# Shaping a helical minibinder against ribosomal protein uS7

A phenylalanine sits near the C-terminal end of bacterial uS7, a protein of the small ribosomal subunit. Its ring projects from a helix, with a short aromatic tail on one side and a methionine, several lysines and a pair of strands nearby. This is the surface our 68-residue minibinder faces. All structures and binding effects here are computed rather than measured, and they may be mistaken.

Here is the target: MRGKQAKRKEQQRDVKFNSPLVARLISKVMQHGKKSTAQALVYSALDNASKKFKLESDKFLEEVVAKVKPTLEVRSRRVGGANYAVPVPVSTARQETLAIRWIVDYARKKGGQPFDKLLEAELVAAFNGEGDAMKKRADVEKMAEANKAFAHFRW

And here is the starting binder: DIEKLIKMLKKLQKTLAEAEEMLEEAMRKPDDDDDSRETIELLEILIAQAEIMIRKTIFKLREAMADQ

Predicted structure:
């Protein structure tokens, strides 16, 4: 028995590509516990998107996440009764979480098409450095870079 | 020195203008999710910081110019 906190949970992997990243995407898409529906939607979107770039679906998703994930973000911090925005490095696990969250959430917000088509479109856009998820990443890092510039002027 | 302070002021003014533009955009498309609210709050804090730094930089610039 360990005398410290519990061991980190091993990441689940999807059944088709044995990929933890694909599994996390499926989990984020899943609604009302309907995993098989989420799997079908994700596999359809990844297959259609990745073929456009002649990549395997799991490798395609890895490249998309690598482009969307932020390395720096800003958090509020209270010091002496005042609020300050401070830059914080983003952990590897959180980087992947944010990338997947933004891709799925922005695809879902657009509406007007079946979700696998919405997700496919967002994945393709992100691979090309475009789309709403990439815009969000750019905004987050822009705020963090601006705040880094302020670090030398704290009084 | 005066030239360094002028360059710093220009950078701060650009940062302020960019943050104000981002805030205006975020408020035009308000969402009720936590991510959108946090973004607005962080931008408001960033803008307040930039305004304070601009005021302090202007004060230092006036002091440097008066010493000449």

That phenylalanine is the target's Phe150. The binder meets it with two helices joined by an acidic loop. Every residue we name up to number 68 is the binder's, and every higher number is the target's. Each candidate is built on the current lead and compared with it, beginning with the starting design.

## Arginine in place of Glu18, Gln49 and Met53, valine in place of Ile45

Glu18, in the first helix, only grazes Lys142. In the second helix, Ile45 lies against strand residues Asn83, Tyr84 and Ala85. Gln49 touches Tyr84 and Phe150 and hydrogen-bonds to the Ala85 backbone, while Met53 meets Phe150, Phe153 and Trp155.

This candidate is predicted to bind far worse, with no reliable pose. Crowding two long, charged side chains into a largely nonpolar interface is a plausible cause.

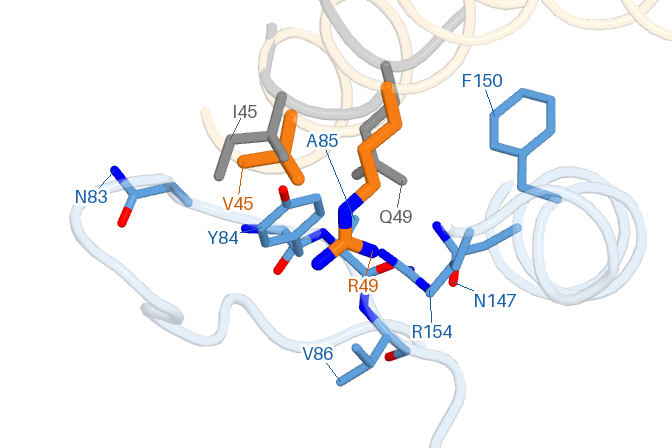
Arginine in place of Gln49 and valine in place of Ile45 near Tyr84, Ala85 and Phe150, with old side chains gray, new ones orange and target residues blue. Dashes in these pictures mark polar contacts in a single prediction; the discussion ignores those that don't recur across predictions.

## Serine in place of Asp33, arginine in place of Leu42, methionine in place of Ala50

Asp33, in the loop, forms a salt bridge with Lys109. Leu42 rests on the strand from Val74 to Ser76, and Ala50 sits against Phe150.

Predicted affinity decreases, and the binder's placement becomes uncertain. The lost bridge, a new positive charge beside Arg75 or extra bulk against Phe150 could each contribute.

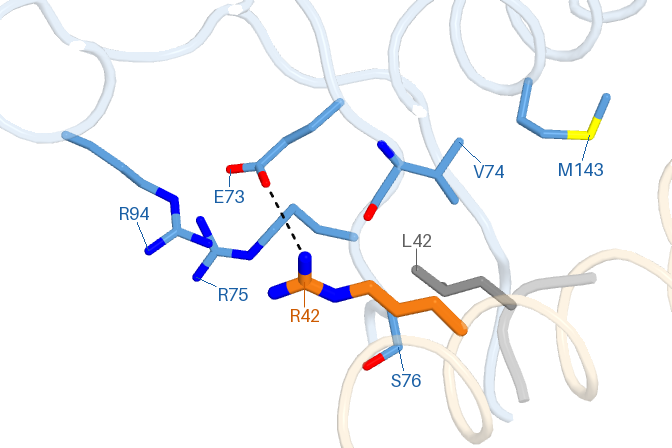
Arginine in place of Leu42, with Val74, Arg75 and Ser76.

## Histidine in place of Met8, methionine in place of Leu46, glycine in place of Ala50

Met8 touches Phe153. Leu46 occupies the middle of the interface, against Met143, Ala146, Asn147 and Phe150, and Ala50 also meets that ring.

The combination is predicted to bind better and becomes the current lead. His8 keeps Phe153, Met46 trades Phe150 for Val74, and Gly50 hardly touches the target. Elsewhere, Thr15 gains Ala149, Leu42 gains Met143 and Gln49 shifts from Phe150 to Ala85, while Thr39 loses a hydrogen bond to Lys136. Flexible methionine and tiny glycine may let the helix settle differently, though we cannot divide the credit.

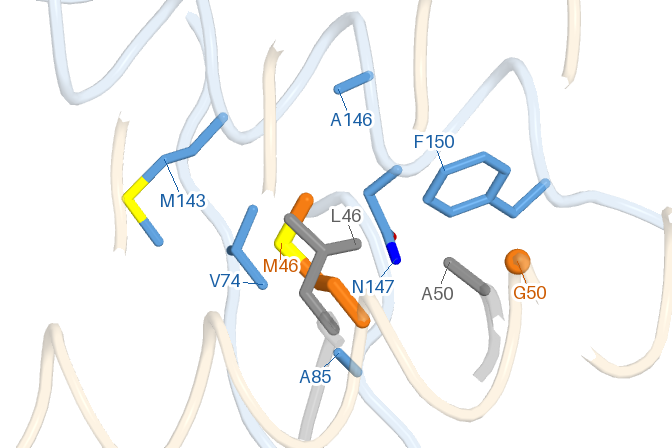
Methionine in place of Leu46 and glycine in place of Ala50, with Val74, Met143 and Phe150.

## Alanine in place of Leu42, leucine in place of Met46, isoleucine in place of Gln49

Leu42 and Met46 both span the gap between Val74 on the strand and Met143 on the helix. Gln49 holds the Ala85 backbone.

The result is computed to be highly unfavorable, and no dependable complex emerges. Leucine at 46 is compatible with the starting pose, so suspicion falls more on the cavity at 42 or the branched, nonpolar residue at 49.

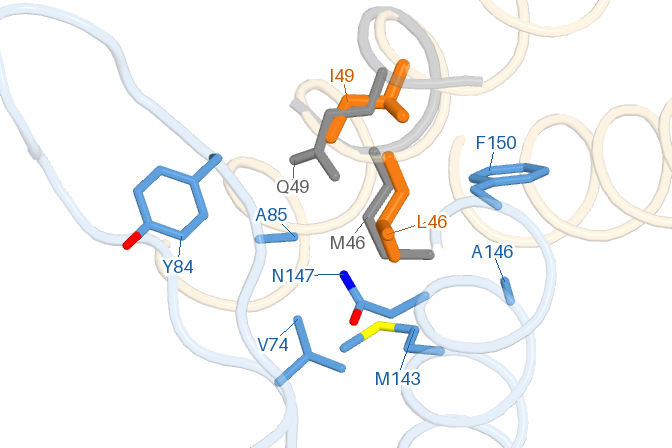
Leucine in place of Met46 and isoleucine in place of Gln49, with Val74, Tyr84 and Ala85.

## Phenylalanine in place of Leu43, valine in place of Ile45

Leu43 leans on Met143, and Ile45 covers Asn83 through Ala85.

Predicted affinity falls sharply, leaving no clear binding mode. Both substitutions stay hydrophobic, so shape is the likely problem: the ring may be too large, or the valine too short.

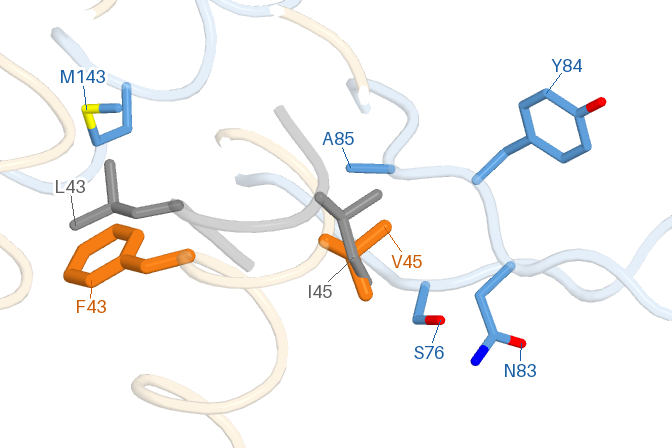
Valine in place of Ile45 and phenylalanine in place of Leu43, with Tyr84, Ala85 and Met143.

## Glutamate in place of Leu5, isoleucine in place of Lys60

These residues lie toward the binder's two ends, and both touch Trp155.

The pair is predicted to be neutral, so the lead stays. Neither new side chain keeps a steady target contact, suggesting that these contacts with the terminal tryptophan contribute little.

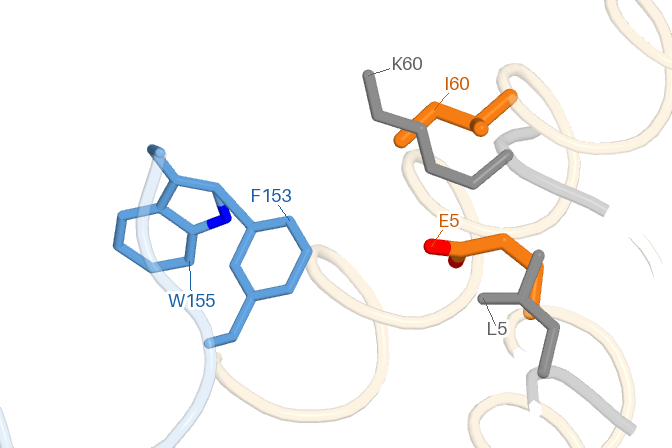
Glutamate in place of Leu5 and isoleucine in place of Lys60, with Phe153 and Trp155.

## Phenylalanine in place of His8, glutamate in place of Ile45

His8 rests on Phe153, and Ile45 on Asn83 through Ala85.

This candidate is predicted to bind worse. Phe8 retains Phe153. Glu45 touches Asn83 and hydrogen-bonds to Ser76 but gives up Tyr84 and Ala85, and Met46 loses Val74. The new hydrogen bond probably cannot repay the lost nonpolar packing.

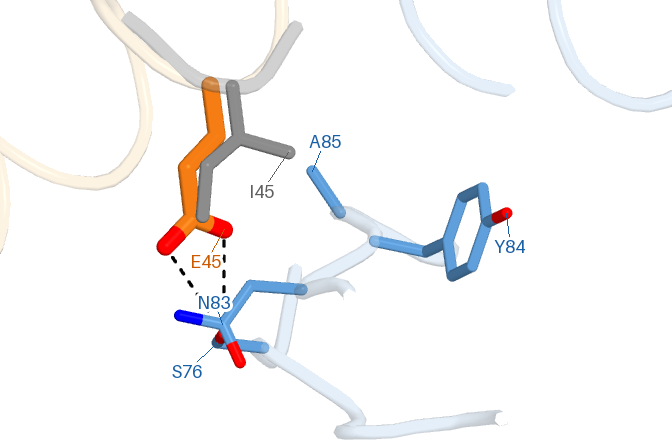
Glutamate in place of Ile45, with Ser76, Asn83, Tyr84 and Ala85.

## Glutamate in place of Met22, serine in place of Thr39, methionine in place of Leu42, phenylalanine in place of Leu43

All four border Met143, though Thr39 only brushes it and Lys136. Met22 also meets Lys142, and Leu42 the Val74 strand.

The set is predicted to be strongly deleterious, without a trustworthy pose. It may disrupt the hydrophobic cover over Met143, but no single substitution can be blamed.

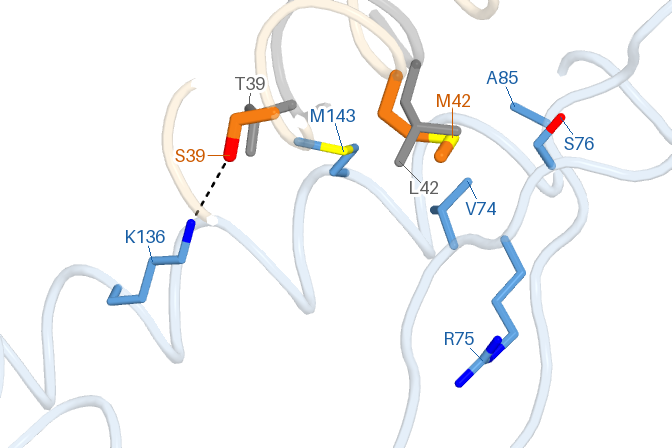
Methionine in place of Leu42 and serine in place of Thr39, with Val74, Lys136 and Met143.

## Isoleucine in place of Leu16, histidine in place of Asp33, glutamate in place of Met46

Leu16 touches Phe150, Asp33 pairs with Lys109, and Met46 fills the center between Val74 and the target helix.

Predicted affinity drops steeply, and the binder finds no convincing position. Burying a carboxylate at 46 is the likeliest cost, since it would shed water without an obvious charged partner.

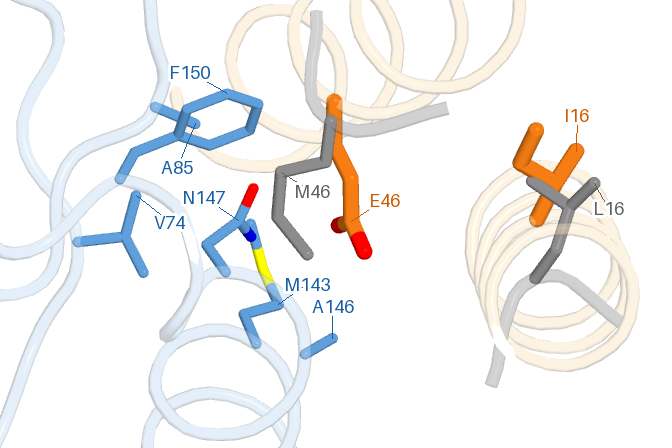
Glutamate in place of Met46 and isoleucine in place of Leu16, with Val74, Met143 and Phe150.

## Alanine in place of Asp31, methionine in place of Gln49

Asp31 makes the loop's other salt bridge to Lys109. Gln49 lies on Tyr84 and Ala85, with its hydrogen bond to the backbone.

Predicted affinity is essentially unchanged, and we keep the lead. Ala31 loses the bridge, and Met49 keeps the packing without the hydrogen bond. New hydrogen bonds from Asp35 to Tyr106 and from Thr39 to Lys136 may compensate.

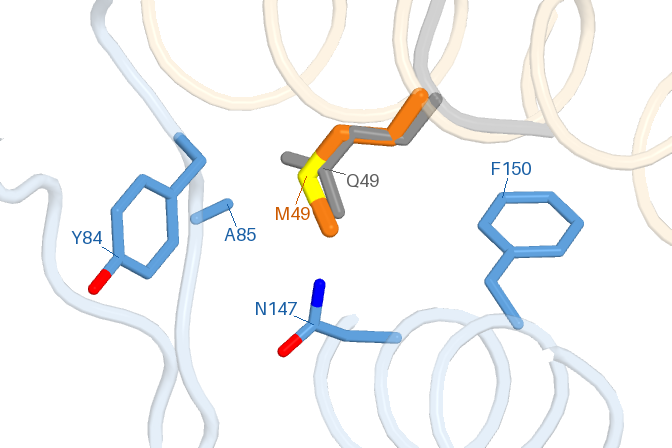
Methionine in place of Gln49, with Tyr84 and Ala85.

## Asparagine in place of Glu18, phenylalanine in place of Ile45

Glu18 has no stable target contact in the current lead, whereas Ile45 lies along Asn83 through Ala85.

The candidate is predicted to bind much worse. Asn18 also stays clear of the target. Phe45 reaches Ser76 and Asn83 but abandons Tyr84 and Ala85, as glutamate does. A rigid ring seems poorly matched to this strand surface.

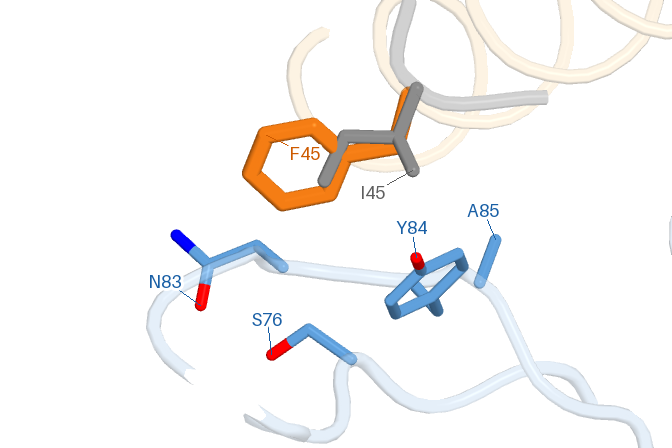
Phenylalanine in place of Ile45, with Ser76, Asn83, Tyr84 and Ala85.

## Alanine in place of Thr15, aspartate in place of Pro30

Thr15, in the first helix, meets Ala146, Ala149 and Phe150. Pro30 sits in the loop without a steady partner.

These substitutions are predicted to be beneficial, giving us a new lead. Ala15 touches only Phe150, Met46 gains contact with that ring, and Asp30 makes no lasting contact. Alanine may help by favoring the helix and removing a hydroxyl from a nonpolar patch, though the loop change could matter too.

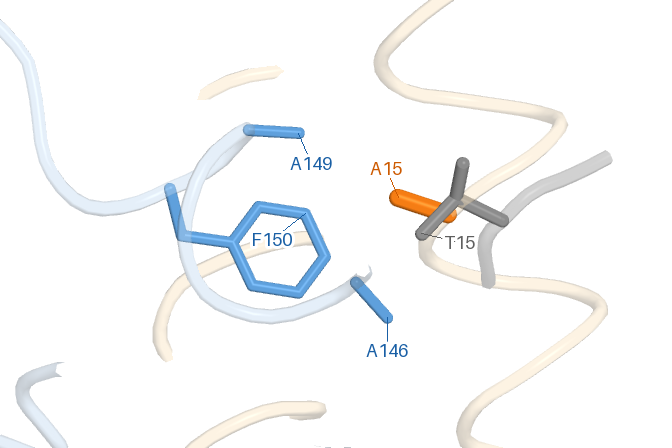
Alanine in place of Thr15, with Ala146, Ala149 and Phe150.

## Methionine in place of Thr39, phenylalanine in place of Met53

Thr39 skims Lys136 and Met143, while Met53 now touches only Phe150.

The change is computed to be about neutral and is not kept. Met39 reaches Asp139, Val140 and Met143, and Phe53 adds Trp155. However, Asp35 loses its salt bridge with Lys136 and approaches the like-charged Asp105, perhaps cancelling the extra packing.

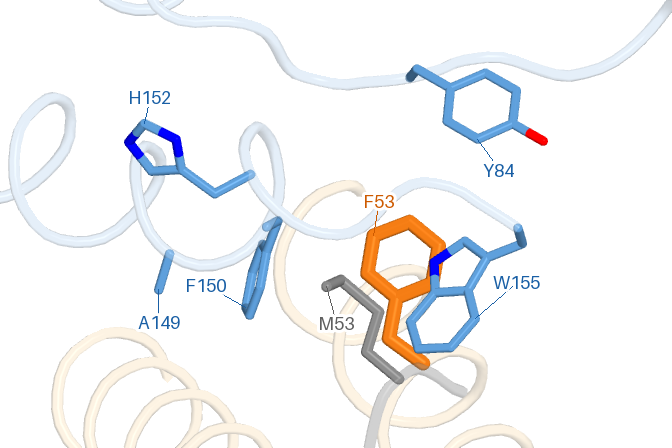
Phenylalanine in place of Met53, with Phe150 and Trp155.

## Glycine in place of Asp33, arginine in place of Lys60

Asp33 bridges to Lys109, and Lys60 no longer holds any target residue.

This pair is computed to be unfavorable. Neither new residue makes a steady contact. Asp34 takes over Lys109, Asp35 loses its bridge to Lys136, and Lys29 pairs with Asp139 but comes close to Lys135. Glycine may loosen the loop into a poorer arrangement of charges.

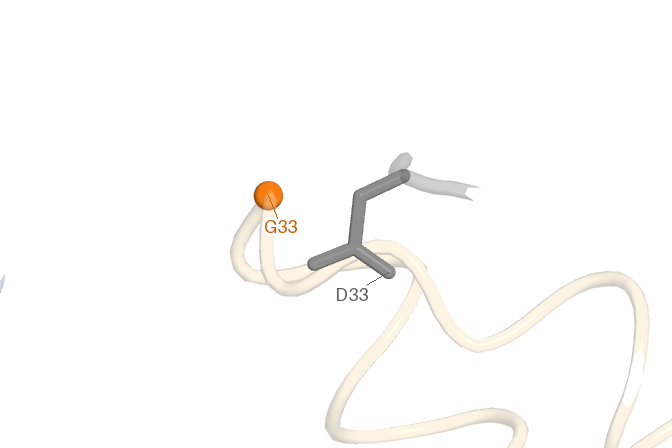
Glycine in place of Asp33, with no target residue close enough to be drawn.

## Alanine in place of Lys11, glycine in place of Leu12, methionine in place of Ile45, phenylalanine in place of Met53

Lys11 grazes Ala149, Leu12 and Met53 both touch Phe150, and Ile45 covers Asn83 through Ala85.

Predicted affinity increases, and all four substitutions enter the lead. Ala11 and Gly12 make only glancing contacts. Met45 adds Ser76 while keeping Asn83, Tyr84 and Ala85, and Phe53 meets both Phe150 and Phe153. Lys56 gains Phe153 and Thr39 hydrogen-bonds to Lys136, although Met46 lets go of Phe150. Methionine may follow the strands more closely, and shrinking residue 12 may make room for the new ring, but neither effect is isolated.

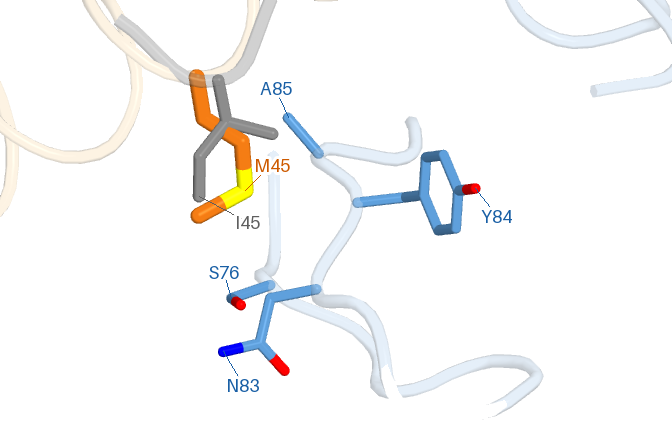
Methionine in place of Ile45, with Ser76, Asn83, Tyr84 and Ala85.

## Alanine in place of Ser36, arginine in place of Glu41, glycine in place of Ala64

All three belong to the second helix, and none has a steady target contact.

The candidate is predicted to bind far worse, and its pose is unresolved. The contacts do not explain this; a less stable helix or added positive charge are possibilities.

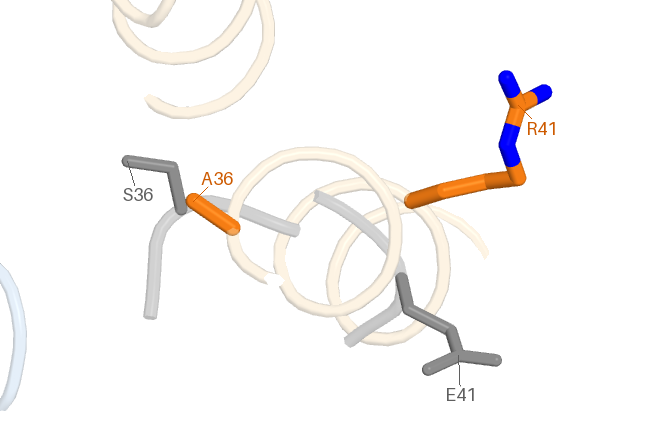
Arginine in place of Glu41 and alanine in place of Ser36, with no target residue close enough to be drawn.

## Glycine in place of Ala15, aspartate in place of Ile52

Ala15 now sits against Ala146 and Phe150, while Ile52 has no regular partner on the target.

The effect is predicted to be neutral, leaving the lead in place. Gly15 only brushes those two residues, Asp52 stays clear, and His8 replaces Lys56 against Phe153. The methyl group at 15 appears dispensable.

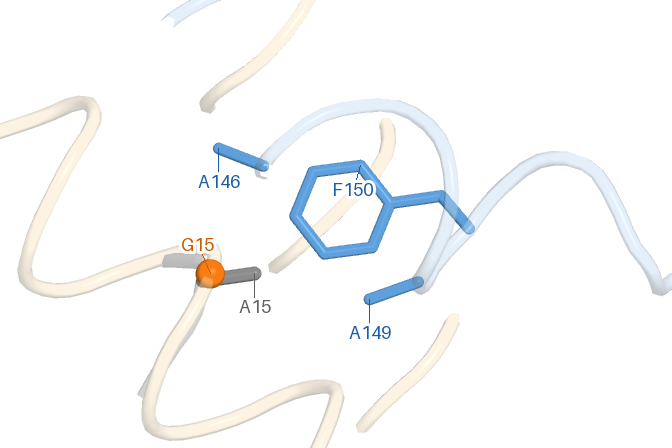
Glycine in place of Ala15, with Ala146, Ala149 and Phe150.

## Arginine in place of Ile6, alanine in place of Asp34

Ile6, early in the first helix, and Asp34, at the start of the second, both lack stable target contacts.

Predicted affinity holds about level, and the lead stands. Neither replacement engages the target. Phe53 picks up Trp155, again with no evident benefit.

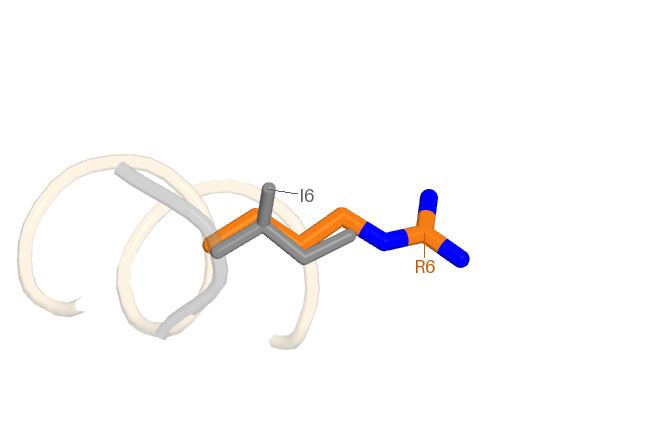
Arginine in place of Ile6, with no target residue close enough to be drawn.

## Asparagine in place of Ala11, isoleucine in place of Leu42, proline in place of Leu43, glutamate in place of Lys56

Ala11 skims Ala149, Leu42 rests on Val74 through Ser76, Leu43 meets Met143, and Lys56 touches Phe153.

This set is predicted to be severely deleterious, with no credible complex. Proline is the leading suspect, because it removes a backbone hydrogen bond within the main binding helix.

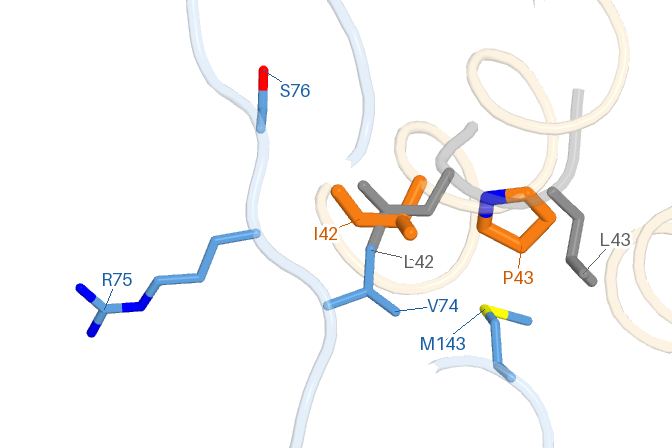
Isoleucine in place of Leu42 and proline in place of Leu43, with Val74, Ser76 and Met143.

## What uS7 asks of a binder

The best design overall carries His8, Ala11, Gly12, Ala15, Asp30, Met45, Met46, Gly50 and Phe53. It is predicted to bind far better than the start, with a confidently modelled interface.

Its sequence is: DIEKLIKHLKAGQKALAEAEEMLEEAMRKDDDDDDSRETIELLEMMIAQGEIFIRKTIFKLREAMADQ

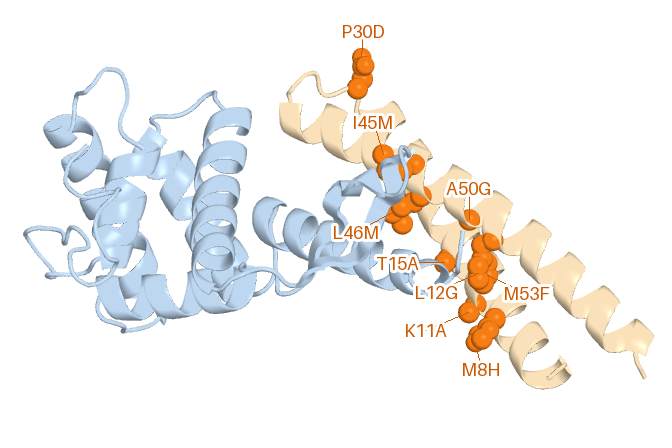
The final complex, with the target pale blue, the binder pale orange and side chains that differ from the start as orange spheres.

The predictions favor an interface carried by the second helix. Leucines at 42 and 43 cover the Val74 strand and Met143, helped by Met22 from the first helix. Flexible methionines suit 45, across Ser76 and Asn83 through Ala85, and 46, between strand and helix. Position 49 accepts glutamine or methionine against Tyr84 and Ala85.

Around Phe150, the favored arrangement is an aromatic ring at 53 with small residues at 11, 12, 15 and 50, although these arrive in groups and their separate contributions are unknown. At the rim, Glu25, Asp31, Asp33 and Asp35 meet the target's Lys135, Lys109 and Lys136, with Asp31 apparently the more expendable of the two loop partners. Contact with Trp155 seems optional.

The predictions argue against charge in the core at 42, 45 or 46, a ring at 43 or 45, a short valine at 45, and proline within the binding helix. Even residues away from the target deserve care, since changing them can be enough to lose the modelled pose.